Student: What surface of the target does this binder cover?

Tutor: It lies across a mostly helical face of a DUF5071 domain-containing protein from Acinetobacter, where aliphatic and aromatic side chains mix with polar ones. The binder is a 78-residue minibinder with two helices. Every structure and binding effect we discuss is computed, not measured.

Student: Here is the target sequence: MNIEIKQQLNEHVLDIYHLIEIADLLRKNPLEFKSLIDPNGGKQWENIAMMLPYLPLEMIEENIDHLLEGFMDLNWLGSRVLYAYLPQLDIRILKPALNRVIHHAIALGDGEWVFFINSFLENESLGLANSYREEIELSQNYLVTKGIYE

And here is the starting binder: RLRRKLEEEFDDYFIKAAQEMIELMRKYLNLSDSDDFRDDEDDEEERERLREEHDELLEKMKEAFEEYEERWKRLRRR

The predicted pose of the binder on its target:
Amino acid sequence: MNIEIKQQLNEHVLDIYHLIEIADLLRKNPLEFKSLIDPNGGKQWENIAMMLPYLPLEMIEENIDHLLEGFMDLNWLGSRVLYAYLPQLDIRILKPALNRVIHHAIALGDGEWVFFINSFLENESLGLANSYREEIELSQNYLVTKGIYE
Amino acid sequence: RLRRKLEEEFDDYFIKAAQEMIELMRKYLNLSDSDDFRDDEDDEEERERLREEHDELLEKMKEAFEEYEERWKRLRRR
């Protein structure tokens, strides 16, 4: 993995043309993408979310668990790109991955993470509710227990 | 509740705009990944057109996000 690219992704929210260049490199070197996704990278997740339209679906599906760990923040522009992108993935891959990530977040006691995922699944514009009822119930029950969800 | 209504107003716009952006870039990448031997007159013009539509859409999204941020700041200050 190119250390300079990883540093750039972590330091600033990059302009879109820079992100397109990085995405082009990753399409040619898919193993480097896995090296870039780091659950501890703050600004990296916003940059990765903005890159998603320029990356092949297979690359994202192969790394879906690590990418879902980046669901931490509502209302940033990247989250809406993510909301639009994730439903395009194969449901046979996304649904189990969401189930795994919700259980992981619950085990860690990370209510913000669970809240973000639940907000994604319940977003009326996405129309996901019927396909993800188990995941919605799982996350919502946890949030009610924690007093985060009324 | 006021924050959530503001979020809902902008969420629909951003999600629909992002869906359109993804579709445009998918078409763009398909043309760019095509065999260059077949890449002639119409494909190059189509790539440029898709790029221009994408850039315009992205600029509109940035402007809308800046407006959302300003309205949210005003709500928090009251």
């Amino acid at each position: 993995m190119n250390i300079e690219i990883k540093q750039q992704l972590n330091e600033h929210v990059l302009d879109i043309y820079h992100l397109i260049e990085i995405a082009d490199l990753l399409r040619k070197n898919p193993l480097e993408f896995k090296s870039l996704i780091d659950p501890n990278g703050g600004k990296q997740w916003e940059n990765i979310a903005m890159m998603l339209p320029y990356l092949p679906l297979e690359m994202i599906e192969e790394n879906i668990d690590h990418l879902l760990e980046g669901f931490m923040d509502l209302n940033w522009l990247g989250s809406r790109v993510l909301y639009a992108y994730l439903p395009q993935l194969d449901i046979r891959i996304l649904k189990p991955a969401l189930n795994r990530v919700i259980h992981h977040a619950i085990a860690l006691g990370d209510g913000e993470w669970v809240f973000f995922i639940n907000s994604f699944l319940e977003n009326e514009s996405l129309g996901l509710a019927n396909s993800y009822r188990e995941e919605i119930e799982l996350s919502q029950n946890y949030l009610v227990t924690k007093g985060i969800y009324e | 509740r006021l924050r959530r209504k503001l979020e809902e107003e902008f969420d629909d716009y951003f999600i629909k705009a992002a869906q359109e952006m993804i579709e445009l870039m998918r078409k763009y990448l398909n043309l760019s990944d095509s065999d260059d031997f077949r890449d002639d007159e119409d494909d190059e013009e189509e790539r440029e057109r898709l790029r221009e539509e994408h850039d315009e859409l992205l600029e509109k999204m940035k402007e809308a996000f800046e407006e959302y941020e300003e309205r949210w700041k005003r709500l928090r200050r009251r």

Should I expect R1N/E7F/I15L to boost binding?

Tutor: Yes, a boost is predicted. In the binder's first helix, Glu7 has no steady partner, whereas Phe7 settles among the target's Leu74, Arg80, Phe115, Phe116 and Ser119, a largely nonpolar patch suited to a ring. Binder position 15 trades the target's Tyr83 for Ala84 while keeping Leu126, and the terminal Asn1 reaches target Tyr149. The replacements share the credit and together give us the parent sequence for the next step.

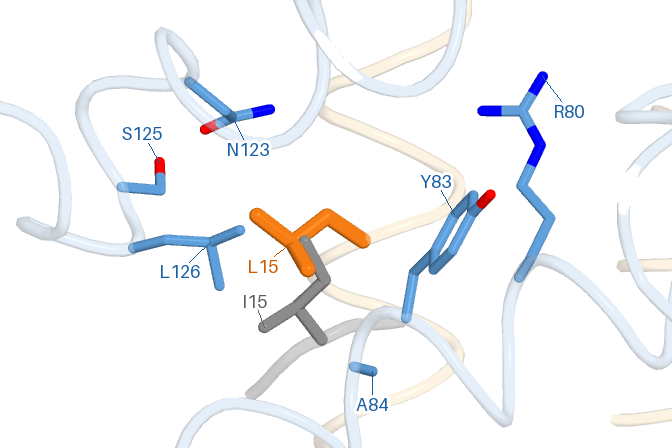
I15L is shown with the old side chain gray, the new one orange and target residues, including Tyr83, Ala84 and Leu126, blue. Only one of the repeated predictions is pictured each time, with dashes for its possible hydrogen bonds; the text goes by what most predictions agree on, which may be fewer bonds.

Student: Does binding survive D11N/D12Q/R26Y intact?

Tutor: Yes, and it is predicted to improve, so all three join the parent sequence. Along the first helix, Asn11 turns a salt bridge with target Arg80 into a hydrogen bond. Gln12 hydrogen-bonds to the target's Asn123 and Ser125, which the shorter aspartate only grazes. Tyr26 keeps arginine's hydrogen bond to target Gln88 and also rests against that residue and Pro53.

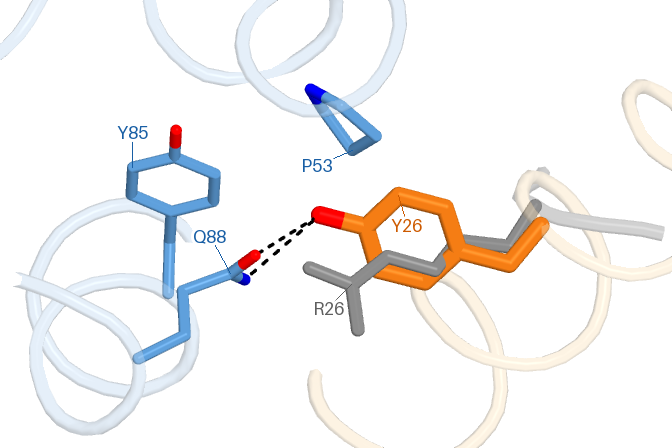
R26Y is shown beside target Pro53, Tyr85 and Gln88.

Student: If K16E/M25L/H54Y were made, would binding suffer?

Tutor: Yes, modelled binding suffers, and the parent sequence stays. Binder Met25 lies against the target's Met50, Pro53 and Tyr54; leucine keeps only Pro53 of these and shifts toward Ile16 and Ile20. Flexible methionine may follow this surface better. Binder position 54 touches target Ile16 either way, and binder position 16 has no steady partner in either form.

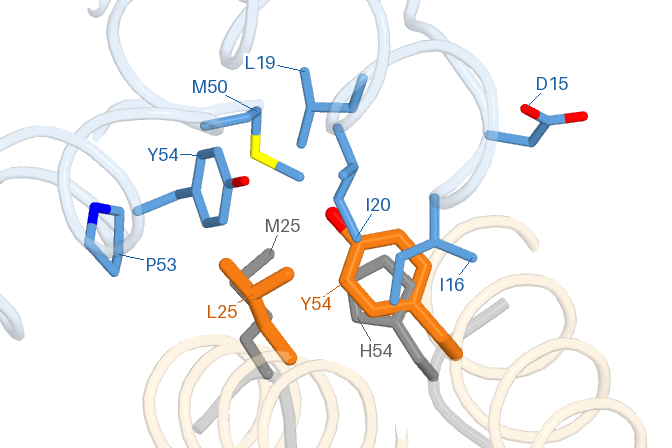
M25L/H54Y is shown with target Ile16, Ile20, Met50, Pro53 and Tyr54.

Student: Does I22L/H54Y/E69M make this a weaker binder?

Tutor: Yes, weaker by prediction, so it is dropped. The contacts don't clearly explain why. Leu22 meets the same target residues as isoleucine, namely Pro53, Val81, Ala84 and Tyr85. The binder's Tyr54 stays on target Ile16, and Met69 gains target Asn75. Small losses appear elsewhere, such as binder Phe14 leaving target Leu77.

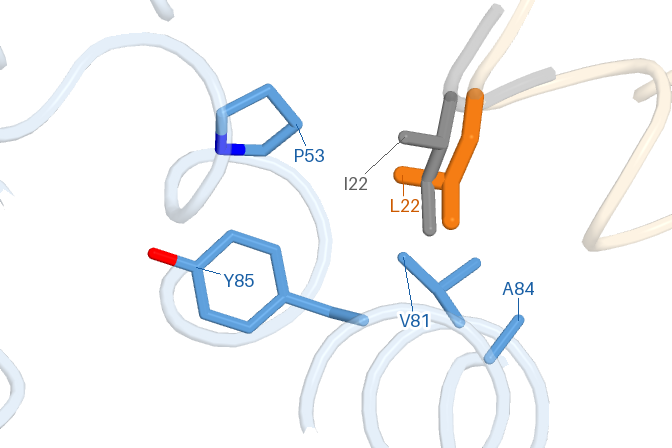
I22L is shown among target Pro53, Val81, Ala84 and Tyr85.

Student: How does I22A/M25G/L58V alter the interaction?

Tutor: The computed interaction is diminished, and the parent sequence stands. All three side chains shrink. Ala22 retains only target Tyr85, Gly25 scarcely reaches target Pro53 and Tyr54, and Val58, on the second helix, just brushes target Met50. Less nonpolar surface is probably buried, and new contacts from binder Tyr28 and Glu48 apparently don't compensate.

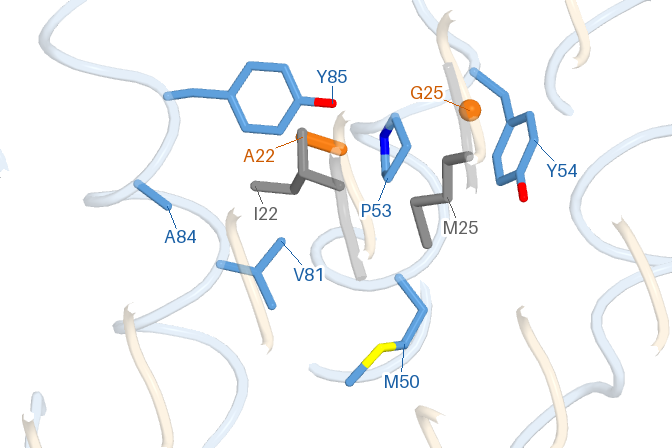
I22A/M25G is shown with target Pro53, Tyr54, Val81 and Tyr85.

Student: Could W72S cost the binder some of its grip?

Tutor: Yes, the predicted grip loosens greatly, so tryptophan stays. Its direct contacts hardly account for that: Trp72, late in the second helix, only skims the target's Asn75, Glu112 and Phe116, and serine has no steady contact. However, binder Leu15 also loses the target's Arg80, Phe120 and Leu126. I infer that the large ring helps hold the binder's helices in position.

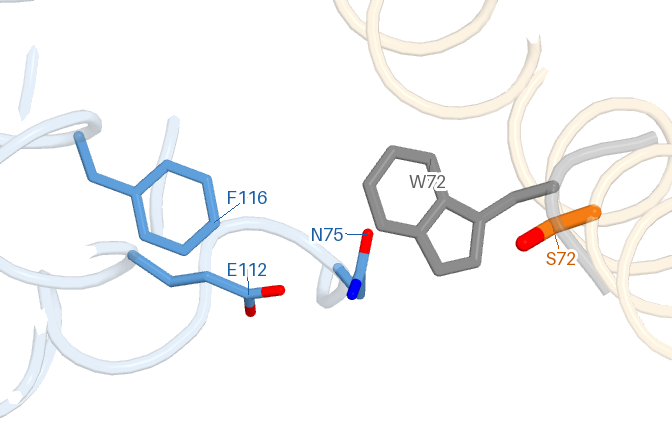
W72S is shown near target Asn75, Glu112 and Phe116.

Student: Should I expect Q12E/L15F/I22R to boost binding?

Tutor: No, expect a steep decline, and none of it is kept. The binder cannot be placed reliably, so the new contacts are unknown. Arg22 would bring a charge into the nonpolar site around target Val81 and Ala84, Phe15 might crowd target Leu126, and Glu12 loses the amide that can donate hydrogen bonds. Any of these could contribute.

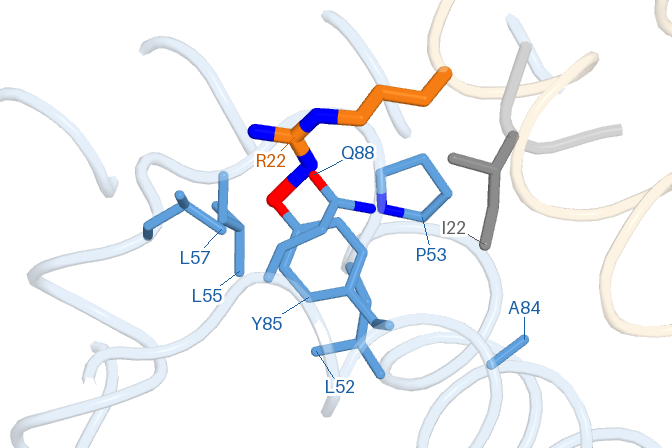
I22R is shown with target Pro53, Ala84, Tyr85 and Gln88.

Student: Does binding survive F14L/L29M/L58F/Y68D intact?

Tutor: No, it weakens sharply in the prediction, and the parent sequence is retained. Some contacts look attractive: Phe58 adds the target's Val13 and Leu77 to Met50, Asp68 forms a salt bridge with target Arg80, and Met29 keeps target Tyr54. But Leu14 loses target Leu77, and removing Tyr68 sacrifices packing and a hydrogen bond with target Asn75. The lost rings may matter more than the gains.

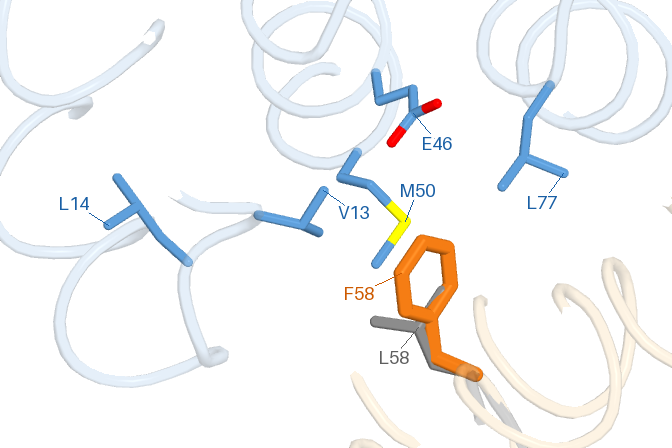
L58F is shown with target Val13, Met50 and Leu77.

Student: If F14M/M61L/L75I were made, would binding suffer?

Tutor: Yes, it is expected to suffer, so these are left behind. Met14 keeps target Arg80 but loses Leu77, as leucine does there, suggesting that the broad ring spans them better. Binder position 61 still touches target Leu77, and loop position 75 has no steady partner either way, though neither can be ruled out as a cause.

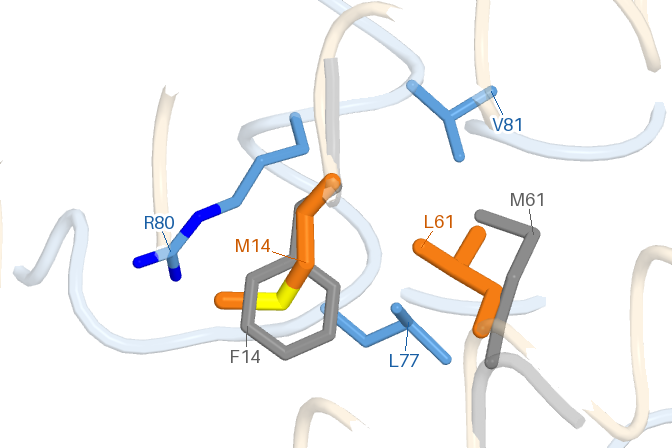
F14M/M61L is shown beside target Leu77, Arg80 and Val81.

Student: Does L29G/R51N/D55H/F65I make this a weaker binder?

Tutor: No, it is predicted to be a stronger one, and it becomes the parent sequence. On the second helix, Asn51 hydrogen-bonds to the backbone of target Ile16, where arginine leans on Ile16 and Tyr17. Ile65 keeps the target's Asn75 and Leu77 but releases Trp76. Gly29 largely gives up target Tyr54, and His55 loses aspartate's faint contacts. Meanwhile, binder Asn11 and Leu15 both gain target Tyr83, so the benefit may come from a small resettling of the whole binder.

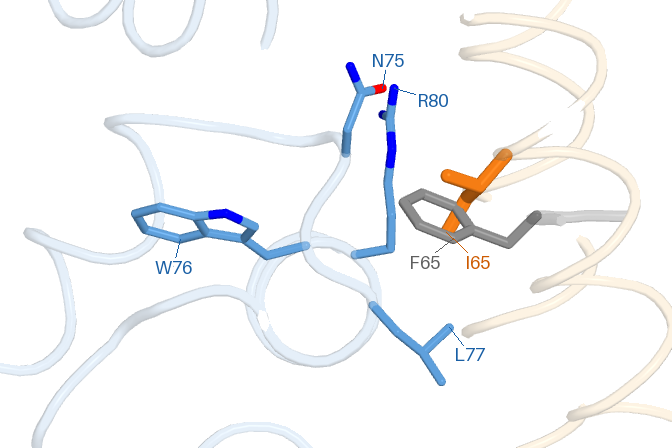
F65I is shown with target Asn75, Trp76 and Leu77.

Student: How does R4M/Y26F/E69G alter the interaction?

Tutor: It leaves the modelled interaction about the same, and the parent sequence stays. Binder position 4 swaps packing and a hydrogen bond with target Tyr149 for contact with Phe115. Phe26 keeps target Pro53 but, lacking the hydroxyl, loses Gln88, while Gly69 nearly lets go of target Asn75. The changes may offset one another, or each may matter little.

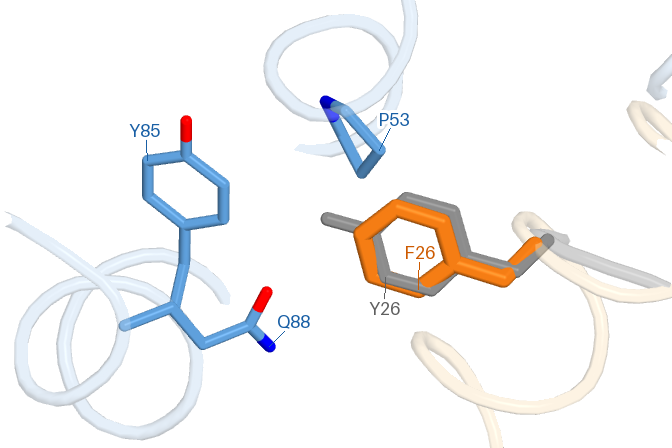
Y26F is shown beside target Pro53, Tyr85 and Gln88.

Student: Could M21I cost the binder some of its grip?

Tutor: No, the computed grip tightens, and Ile21 enters the parent sequence. This first-helix replacement comes alone, so it earns the credit. Both side chains touch target Met50, and binder Met61 gains target Arg80. That explains little, but the stiffer isoleucine may fit more snugly or lose less freedom on binding.

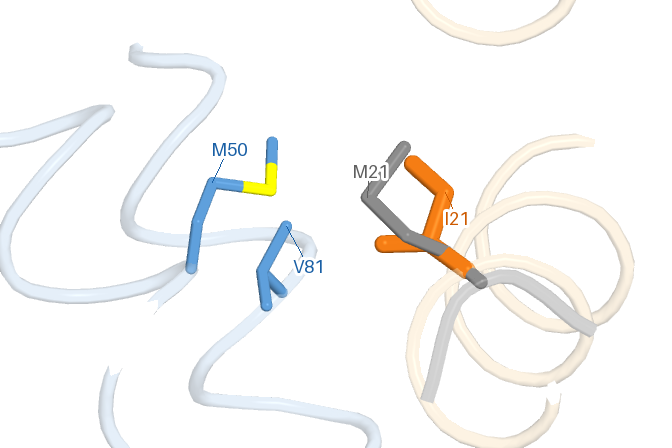
M21I is shown with target Met50 and Val81.

Student: Should I expect I21P/G29V/L50F to boost binding?

Tutor: No, expect a large decline, with no dependable bound structure, so the set is discarded. Proline is the natural suspect, because it disrupts helical hydrogen bonding just where Ile21 meets target Met50. Val29 and Phe50 also add bulk where the binder only grazes the target's Ile20, Tyr54 and Ile16, so the cause remains uncertain.

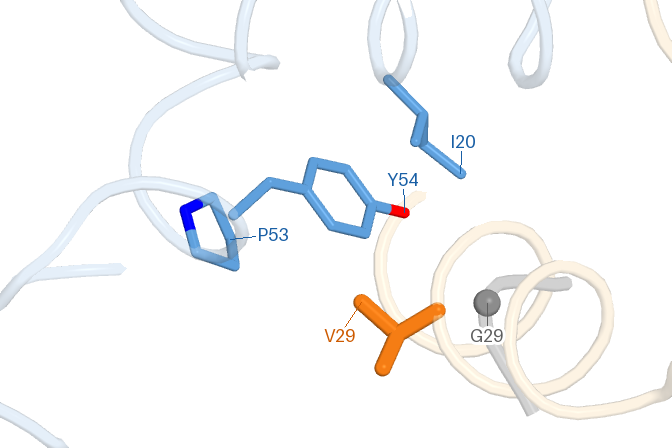
G29V is shown near target Ile20, Pro53 and Tyr54.

Student: Does binding survive F7M/A18R/Y26K intact?

Tutor: No, predicted binding weakens severely, and the parent sequence holds. Again, no trustworthy placement emerges. The binder loses the rings facing target Phe115 and Phe116 at one end of its first helix and Pro53 at the other. Arg18 also puts a long, charged chain where alanine sits near target Arg80, Val81 and Ala84, which could cause crowding or repulsion.

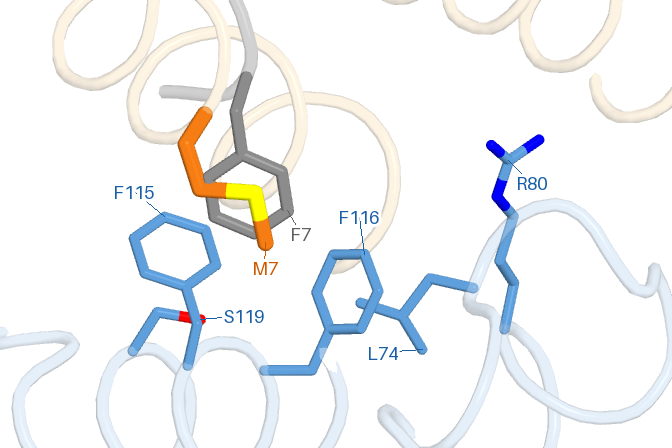
F7M is shown with target Leu74, Phe115, Phe116 and Ser119.

Student: If F7Y alone were made, would binding suffer?

Tutor: Yes, it is predicted to suffer badly, so Phe7 stays. Tyrosine gains a hydrogen bond to target Ser119 and keeps Phe116, but loses Leu74 and Phe115. Farther off, binder Ile21 loses target Met50. Only a hydroxyl is added, so I infer that accommodating this polar group displaces the ring from its nonpolar seat.

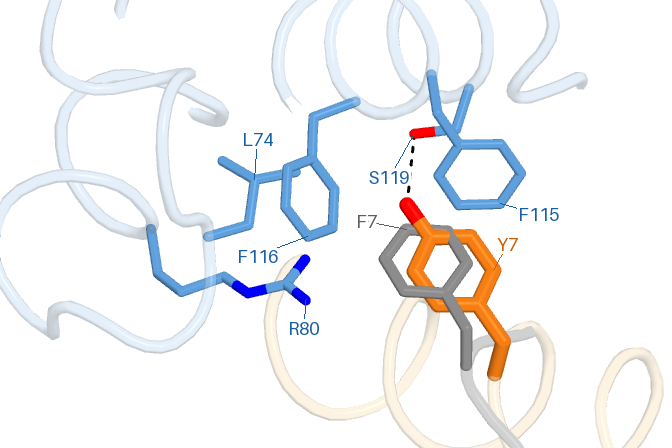
F7Y is shown among target Leu74, Phe115, Phe116 and Ser119.

Student: Does F7H/I22M/Y26M make this a weaker binder?

Tutor: Yes, far weaker as modelled, and it is not carried forward. The smaller, more polar His7 also hydrogen-bonds to target Ser119 and loses Leu74. Met22 trades target Val81 for Pro53, while Met26 leaves target Pro53 and the Gln88 hydrogen bond for Tyr54. This fits a preference for a nonpolar ring at binder position 7, without isolating it.

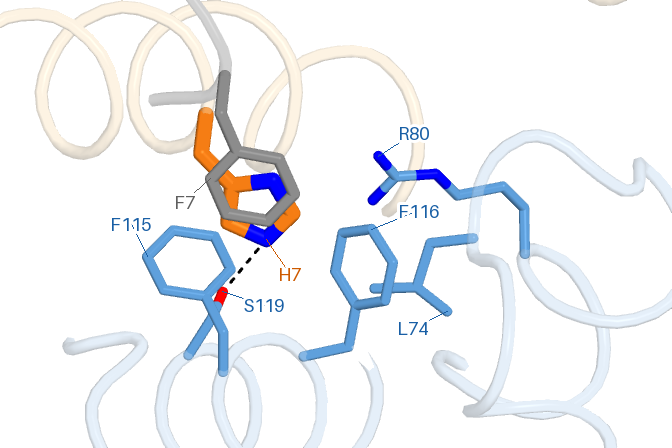
F7H is shown beside target Leu74, Phe115, Phe116 and Ser119.

Student: How does F7M/H54W/K62N/Y68R alter the interaction?

Tutor: The predicted interaction is greatly diminished, leaving the parent sequence in place. Met7 keeps the target's Leu74, Phe115 and Phe116 but loses Ser119, and it offers no flat aromatic face. Asn62 gives up lysine's salt bridge with target Glu46, and Arg68 loses tyrosine's contact with target Asn75. Trp54 adds the target's Leu19, Met50 and a hydrogen bond to the Leu14 backbone, apparently without making up the difference.

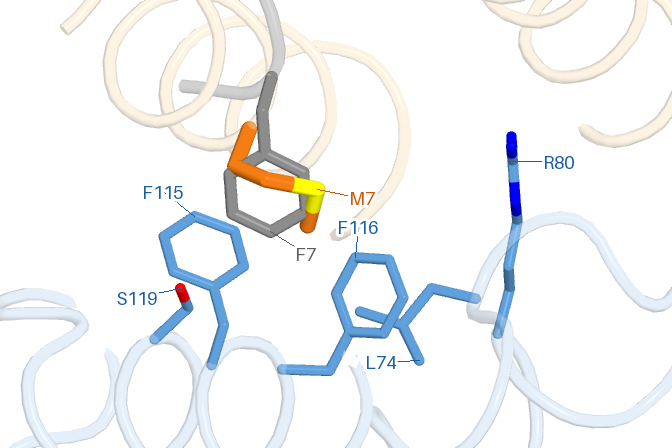
F7M is shown near target Leu74, Arg80, Phe115 and Phe116.

Student: Which design is best overall?

Tutor: The one combining R1N/E7F/I15L, D11N/D12Q/R26Y, L29G/R51N/D55H/F65I and M21I. It is predicted to bind far better than the start, and its interface is modelled with confidence. Its sequence is: NLRRKLFEEFNQYFLKAAQEIIELMYKYGNLSDSDDFRDDEDDEEERERLNEEHHELLEKMKEAIEEYEERWKRLRRR

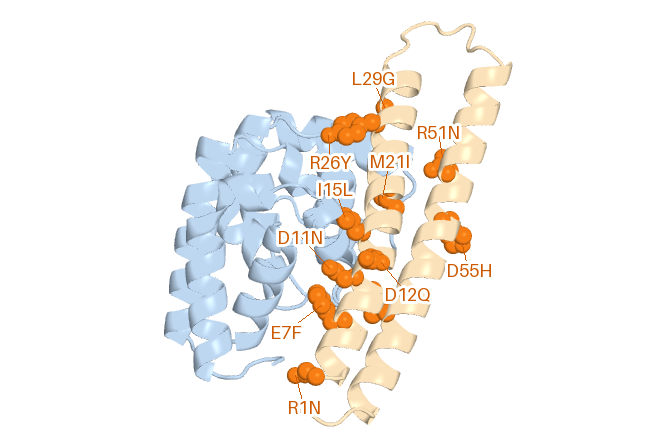
The final complex is shown with the target pale blue, the binder pale orange and the side chains that differ from the start as orange spheres.

Student: So what does this target want from a binder?

Tutor: The predictions favor a largely nonpolar stripe along the first helix. Single replacements give the clearest support to Phe7, against the target's Leu74, Phe115 and Phe116, and Ile21, against target Met50. Combined steps suggest keeping Phe14 on target Arg80, Leu15 and Ile22 around target Ala84, and Met25 and a ring at position 26 by target Pro53. Binder Asn11 supplies hydrogen bonds to the target's Arg80 and Tyr83.

On the second helix, the favored design has Asn51 and His54 at target Ile16, aliphatic Leu58 and Ile65 on target Leu77, Lys62 paired with target Glu46, and Tyr68 on target Asn75. It also keeps the bulky Trp72, despite its slight direct contact.

The predictions argue against polar rings at binder position 7 and, less directly, against arginine at 18 or 22, proline within the helix, and shrinking 22, 25 and 58 together. An added hydrogen bond or salt bridge is no assurance of better predicted binding when nonpolar packing is lost along with it.